Designing a minibinder against a bacterial 8-oxo-dGTP diphosphatase

The starting design is a 64-residue minibinder that lays two helices across a strand-rich face of its target, a bacterial 8-oxo-dGTP diphosphatase. A computational model predicts every structure and binding change described here, and nothing is measured.

Target: MLPIIVTAAILREGETVLITRRPLQSKHGGLWEFPGGKLDPNETPQEGLRRELREELGIDSEVGDIFEVVYFRYPQTPVLILAYECRHLDGVIQNIEVSEHRWVPVTELHRYDILPADAPIIARLQR

Starting design: MTRRERRERYIAAALQHREDLYREYGPDAPPHLIRTINLVVAELRRMQAADAARGLDLLPDDDQ

In silico complex, binder last:
Amino acid sequence: MLPIIVTAAILREGETVLITRRPLQSKHGGLWEFPGGKLDPNETPQEGLRRELREELGIDSEVGDIFEVVYFRYPQTPVLILAYECRHLDGVIQNIEVSEHRWVPVTELHRYDILPADAPIIARLQR
Amino acid sequence: MTRRERRERYIAAALQHREDLYREYGPDAPPHLIRTINLVVAELRRMQAADAARGLDLLPDDDQ
């Protein structure tokens, strides 16, 4: 079974981090995640993450250092998640390919139904 | 499990993914995906070395 490589953005404002809600009629609709997506074959992880943030939220971003790497075994295929520290550079956040976005205090992330694959990222944010 | 043990497991999984791509595609394995997996391994090793230098690699990973 072929692996999937996924990028994720850690965008911060003070003690908050940005999470987005999946479109309600999509697979896993209504669950929350860090913004990002599958890596296209011809882009670096940083290029792919900048593309996804523009596509999903309409923003320009700076992609910094890797924050965390997660291996997660879904029943269909394993996933490698590359989570990067990111900075919002330009644009007003819009819900283009997501149903909702929220800036959430790191200590309150437990109140949201966040994808299980993101649990190690949340744990690191809270340390 | 410790941070070191978790990162070792993730490195092994990433290397297995590389093997799976070679097994599926042979010499035609998508080179960009191979390069990204190599980046993943390098980043995990760098994070592991950084944890060790700070004395953090043997701490429990409390997301268990």

On the binder's first helix, Arg6 and Arg7 form salt bridges with target Glu68, Tyr10 rests on target Val69 and Val70, and His17 lies against target Pro3, Tyr71, Pro78 and Leu80. The second helix covers target Ile5, Leu39, Ile66 and Leu82. Every replacement below is in the binder and is judged against the reference, the best design so far.

1. Are Y10E and L21E tolerated without loss of predicted affinity? No, affinity is lost, and the starting design remains the reference. Binder Tyr10 covers target Val69 and Val70, and binder Leu21 covers target Pro3. With the glutamates, the model cannot place the binder reliably, plausibly because these nonpolar surfaces offer nothing to offset a charge.

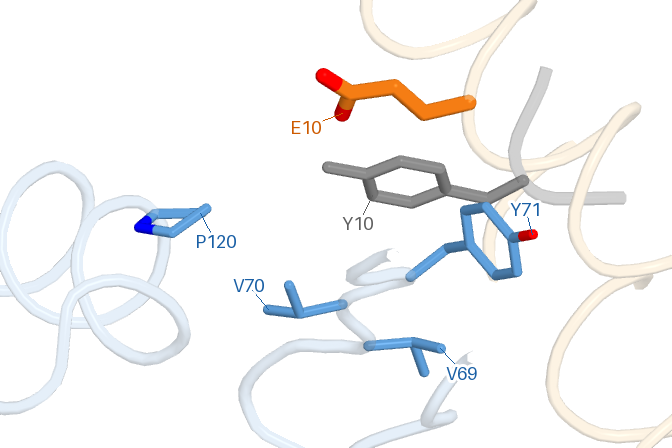
Y10E laid onto the earlier pose near target Val69, Val70 and Tyr71, with the old side chain gray, the new one orange and target residues blue. These views use one predicted model apiece and draw its polar contacts as dashes; the discussion ignores those that don't recur across predictions.

2. Would L33F and I37V strengthen the binder's grip? Yes, predicted binding is far stronger, and this design becomes the reference. Binder Leu33 only grazes target Ile5, whereas Phe33 lies against target Ile4, Ile5 and Leu39. Binder position 37 stays at the margin, and Tyr10 gains a hydrogen bond to target Arg124. Fuller nonpolar coverage is a likely explanation, though neither replacement is tested alone.

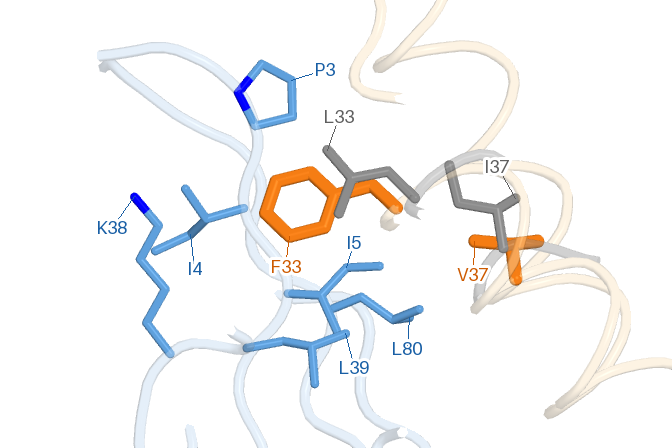
L33F and I37V near target Ile4, Ile5, Leu39 and Leu80.

3. If R23K and H32I were made, would binding suffer? Yes, it is predicted to suffer, so neither is kept. Binder Lys23 avoids the like-charge encounter that Arg23 has with target Arg73, but finds no lasting partner. Binder His32 spans target Leu39, Asp40 and Pro41, while Ile32 reaches only Pro41, and binder Phe33 leaves target Ile4. The reduced coverage may explain the loss.

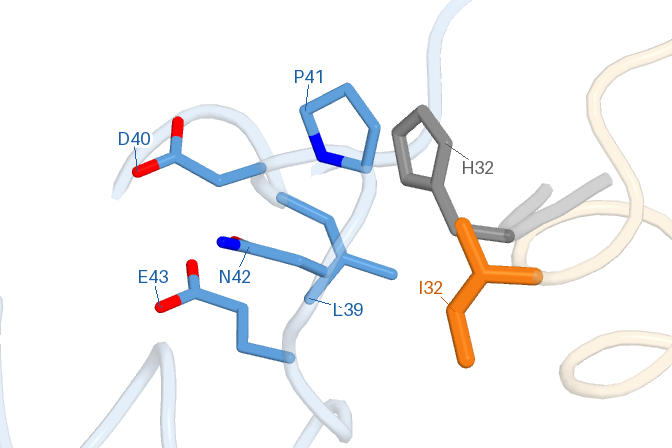
H32I beside target Leu39, Asp40 and Pro41.

4. Assume H17F is introduced. Is binding predicted to drop? No, it is predicted to rise, giving a new reference. Binder Phe17 keeps the contacts with target Pro3, Ile5, Tyr71 and Leu80. It gives up target Pro78 and Val79, and trades histidine's hydrogen bond to the target Ile4 backbone for packing against that residue. A nonpolar ring apparently suits this greasy patch well enough to repay the lost bond.

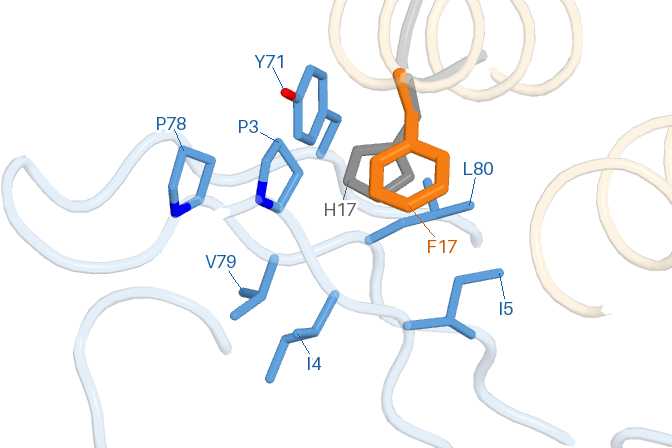
H17F among target Pro3, Ile4, Ile5, Tyr71 and Leu80.

5. Are F33R and L44F tolerated without loss of predicted affinity? Yes, affinity is about unchanged, and the reference stands. Binder Arg33 leaves target Ile4 but keeps Ile5, reaches Leu2 and hydrogen-bonds to the Pro3 backbone, while binder Tyr25 loses its hold on that proline. Binder Phe44 adds target Val69 to the existing Ile66 contact. Gains and losses seem to cancel.

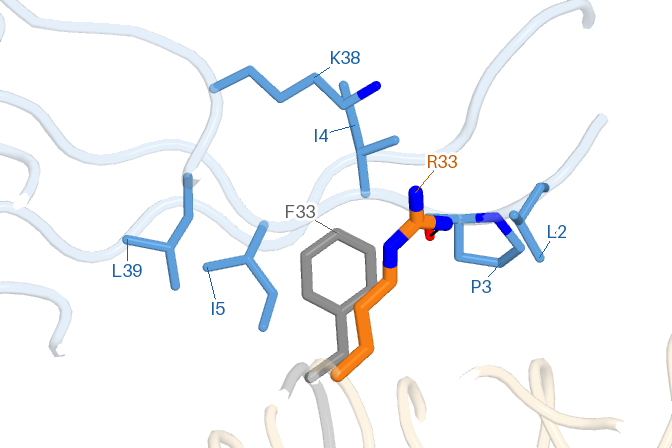
F33R near target Leu2, Pro3, Ile4 and Ile5.

6. Would A13P and Y25K tighten the grip? No, the modelled grip weakens, and both are dropped. Binder Pro13 presses on target Val69, which alanine only brushes, but proline tends to disrupt a helix. Binder Lys25 loses target Leu2 and shifts the backbone hydrogen bond from target Pro3 to Met1. Binder Phe17 also leaves target Ile4. Helix strain is a plausible cause, though unproven.

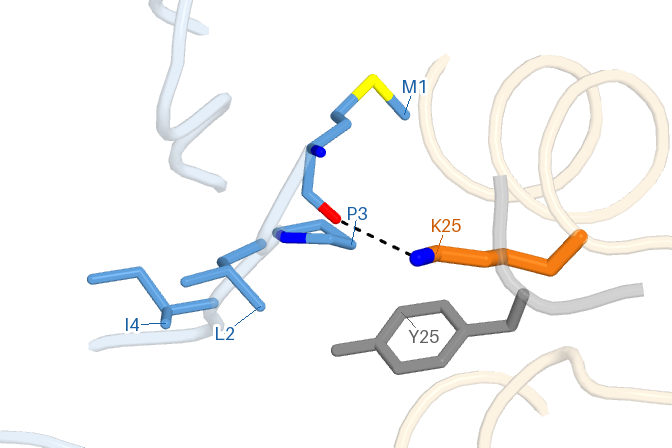
Y25K beside target Met1, Leu2 and Pro3.

7. If A14W and H32I were made, would binding suffer? Yes, predicted binding suffers badly, and the reference stays. Binder Ala14 just reaches target Leu80, and His32 rests on target Leu39 and Pro41. No reliable arrangement emerges after the change. Tryptophan may be too bulky here, although H32I also appears in an earlier weakened design and may share the blame.

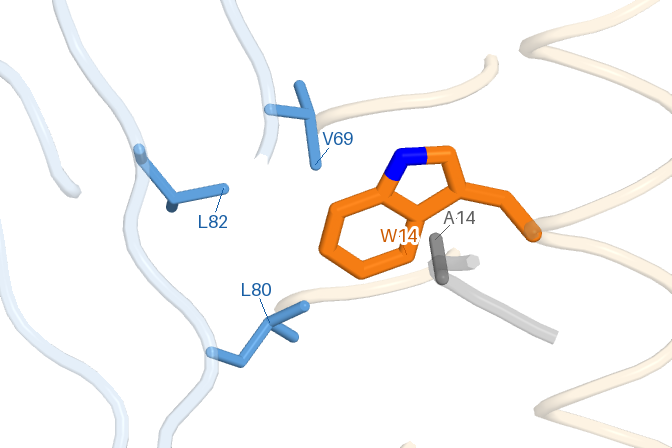
A14W near target Val69, Leu80 and Leu82.

8. Suppose R23S is introduced. Is binding predicted to drop? No, it stays level, and the reference is unchanged. Neither arginine nor serine at binder position 23 holds a consistent target contact. This indifference hints that H32I, more than R23K, costs design 3 its grip.

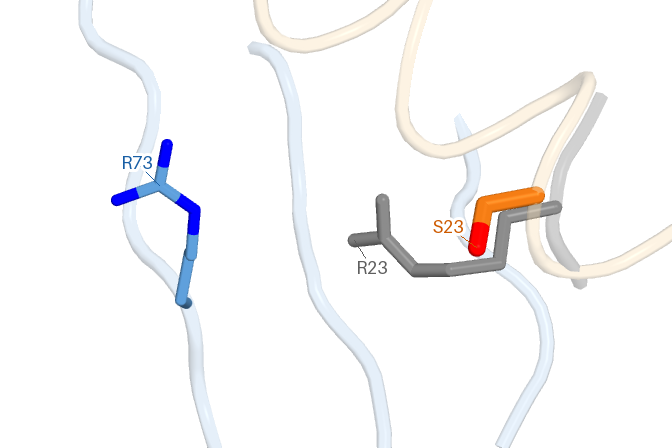
R23S near target Arg73.

9. Is Y25D tolerated without loss of predicted affinity? Yes, affinity holds, though the replacement is not adopted. Binder Tyr25 touches target Leu2 and Pro3 and hydrogen-bonds to the Pro3 backbone, while Asp25 retains only Leu2. These contacts near the end of the target chain seem to contribute little.

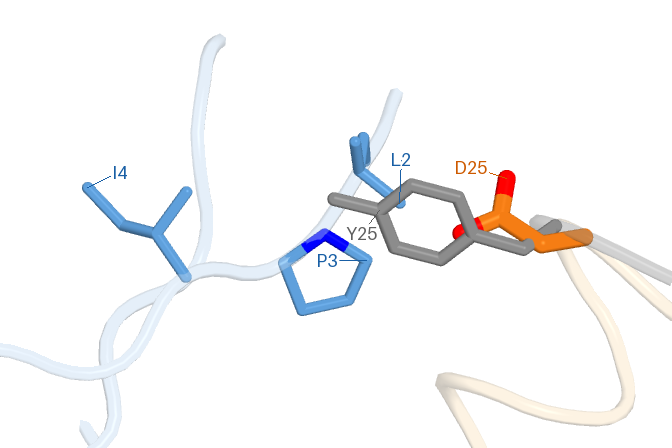
Y25D beside target Leu2 and Pro3.

10. Would R9Y and V40A strengthen the grip? No, predicted binding is far weaker, and both are discarded. Binder Arg9 forms a salt bridge with target Glu68, whereas Tyr9 has no stable target partner. Binder Ala40 still touches target Leu82, but offers less nonpolar surface than valine. Either loss could matter.

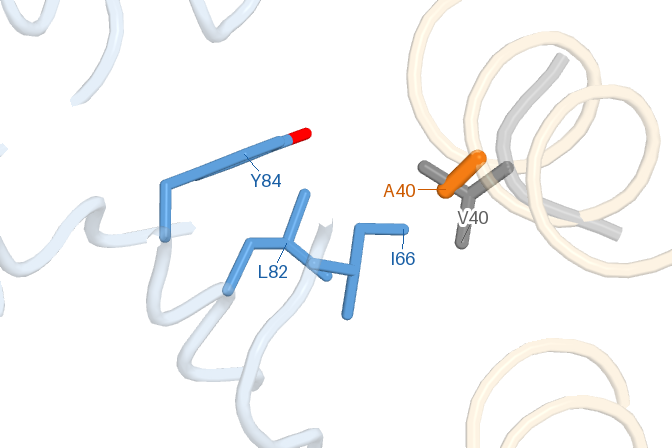
V40A near target Ile66, Leu82 and Tyr84.

11. If F33Q and Q64M were made, would binding suffer? No, it is expected to hold steady, leaving the reference in place. Binder Gln33 loses target Ile4, keeps Ile5 and hydrogen-bonds to the Pro3 backbone, as arginine does in design 5. That bond may compensate for the missing ring. Binder residue 64 only skims target Arg127 either way.

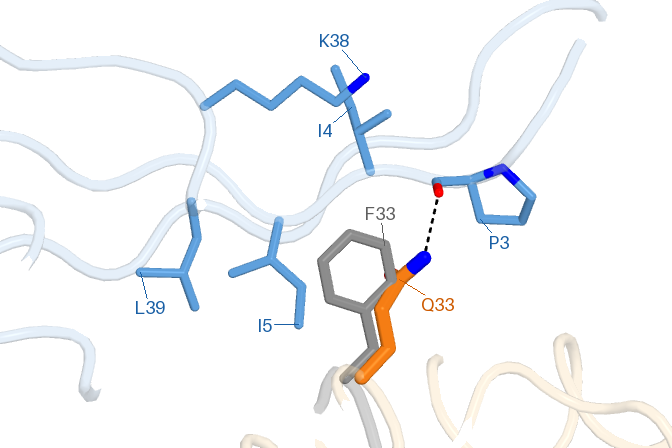
F33Q near target Pro3, Ile4 and Ile5.

12. Assume A13V and L21M are introduced. Is binding predicted to drop? No, it stays about level, and neither is carried forward. Binder Val13 sits more fully than alanine against target Val69 and Tyr71, and Met21 covers target Pro3 as leucine does. Binder Phe17 slips off target Ile4, among other shifts, which may offset the added packing.

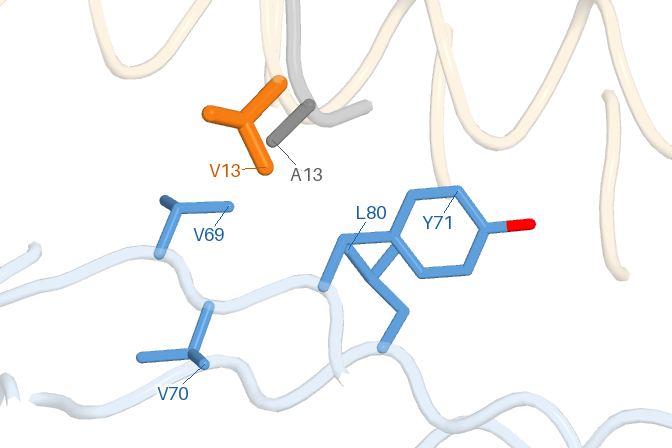
A13V beside target Val69, Tyr71 and Leu80.

13. Are Y25V and R35Y tolerated without loss of predicted affinity? Yes, with little change, so the reference remains. Binder Val25 keeps target Leu2 and surrenders the packing and hydrogen bond with Pro3, again suggesting that tyrosine is dispensable. Binder position 35 has no persistent target contact before or after.

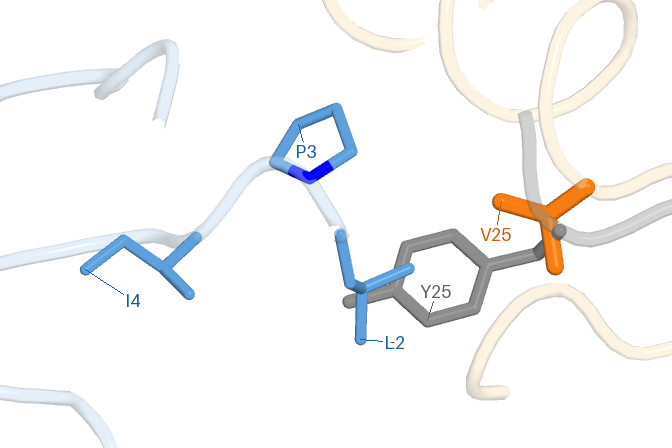
Y25V beside target Leu2 and Pro3.

14. Would V40F strengthen the grip? No, predicted binding stays roughly where it is, and valine is retained. Binder Phe40 extends beyond target Leu82 to Ile66 and Val69, but binder Leu44 loses target Ile66. The ring seems to take over a neighbor's share of the surface without a net gain.

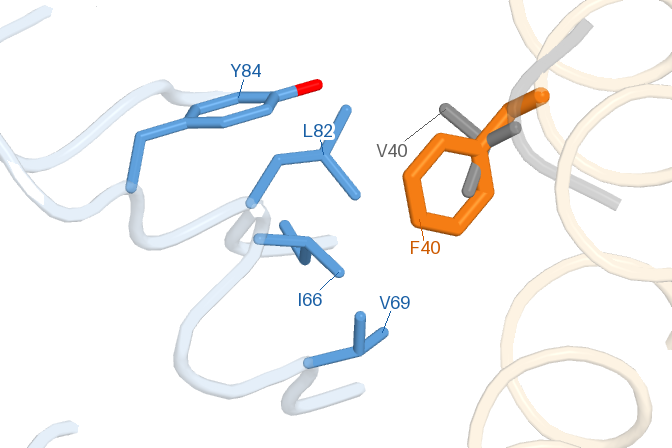
V40F among target Ile66, Val69 and Leu82.

15. If R9K and F17I were made, would binding suffer? Yes, the predicted loss is large, and neither is kept. The model no longer settles on a dependable complex. Lysine preserves the charge of binder Arg9 but may pair less well with target Glu68, and isoleucine may cover the patch around target Ile5 and Tyr71 less fully than binder Phe17. Their effects cannot be separated.

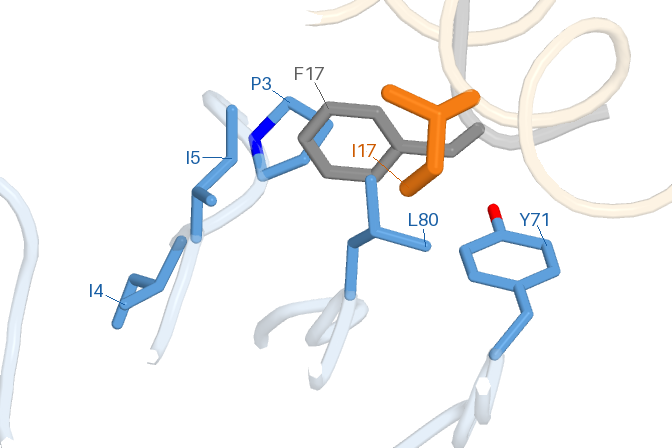
F17I among target Pro3, Ile5, Tyr71 and Leu80.

16. Suppose Y10H and L21I are introduced. Is binding predicted to drop? No, it rises, and this design becomes the reference. Binder His10 keeps tyrosine's hydrogen bond to target Glu68 and its packing on Glu68 and Val69, but loses the bonds to target Arg124 and the Phe67 backbone. Binder Ile21 still covers target Pro3. Meanwhile, binder Arg6 gains a salt bridge with target Glu68, and Arg7 bonds to the target Ile66 backbone. The gain may come from these neighbors, and neither replacement can claim it alone.

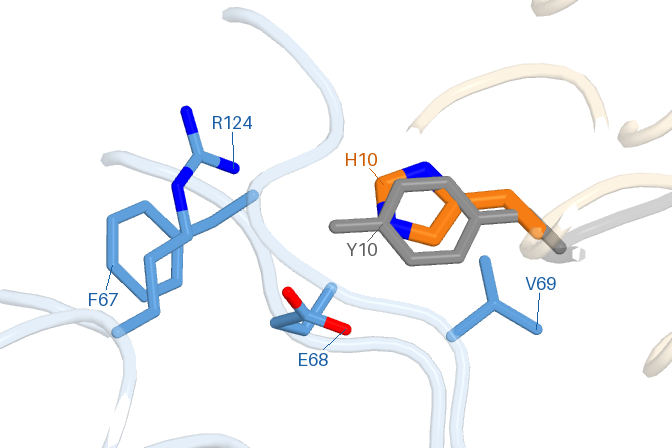
Y10H near target Phe67, Glu68, Val69 and Arg124.

17. Are L39Y and L44I tolerated without loss of predicted affinity? Yes, affinity is about the same, and the reference stands. Binder Leu39 has no regular partner, while Tyr39 lies along target Thr44, Pro45 and Gln46 and hydrogen-bonds to Gln46. Binder Ile44 keeps target Ile66. However, binder Arg7 loses its backbone bond and Thr36 leaves target Pro45, perhaps cancelling the benefit.

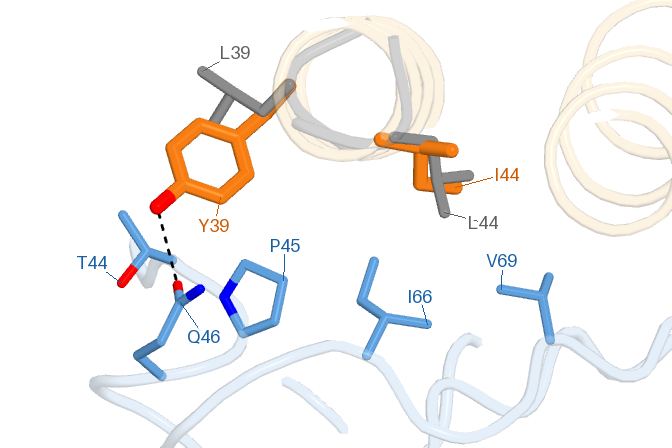
L39Y and L44I near target Thr44, Pro45, Gln46 and Ile66.

18. Would A14D and I21A strengthen the grip? No, predicted binding weakens sharply, with no trustworthy placement, and both are dropped. Binder Ala14 sits close to target Val69 and Leu80, where aspartate would probably bury an unpaired charge. Alanine at binder position 21 also offers target Pro3 less cover than isoleucine.

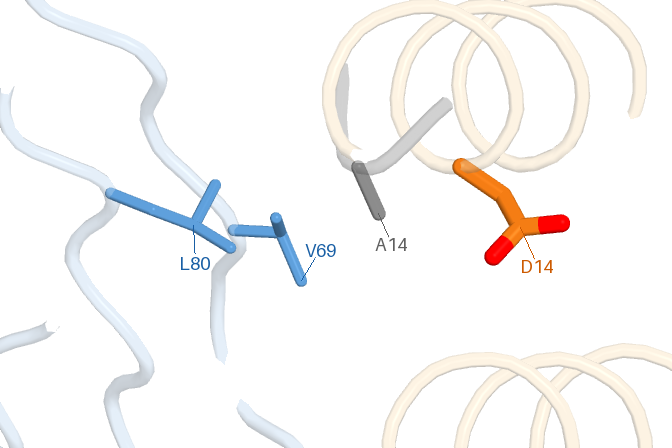
A14D laid onto the earlier pose near target Val69 and Leu80.

The best overall is design 16, which carries Y10H, H17F, L21I, L33F and I37V. Its interface is modelled with confidence, and it is predicted to bind far better than the start.

Final design: MTRRERRERHIAAALQFREDIYREYGPDAPPHFIRTVNLVVAELRRMQAADAARGLDLLPDDDQ

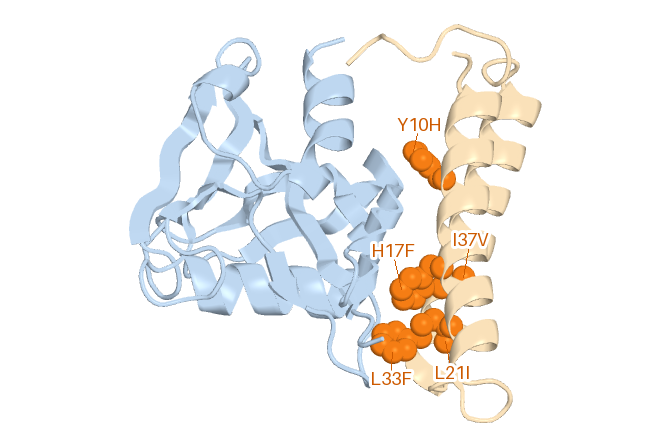
The whole final complex, with the target pale blue, the binder pale orange and side chains that differ from the start as orange spheres.

The predictions favor nonpolar coverage of target Pro3, Ile5, Tyr71 and Leu80. Phenylalanine at binder position 17 has the clearest support, alongside leucine, isoleucine or methionine at 21. Phenylalanine suits position 33, although long polar side chains that bond to the target backbone appear to substitute. Valine or phenylalanine at 40 and a nonpolar residue at 44 cover target Leu82 and Ile66. Around target Glu68, the model favors arginines at binder positions 6 and 9 and a hydrogen-bonding ring at 10.

Binder positions 23, 25 and 35 look permissive, and extra contacts do not by themselves raise predicted affinity. The cautions all come from paired replacements, so each is tentative. The predictions favor keeping Arg9, His32 and a small Ala14, and avoiding acidic residues at 10, 14 and 21, proline at 13, isoleucine at 17, and alanine at 21 or 40.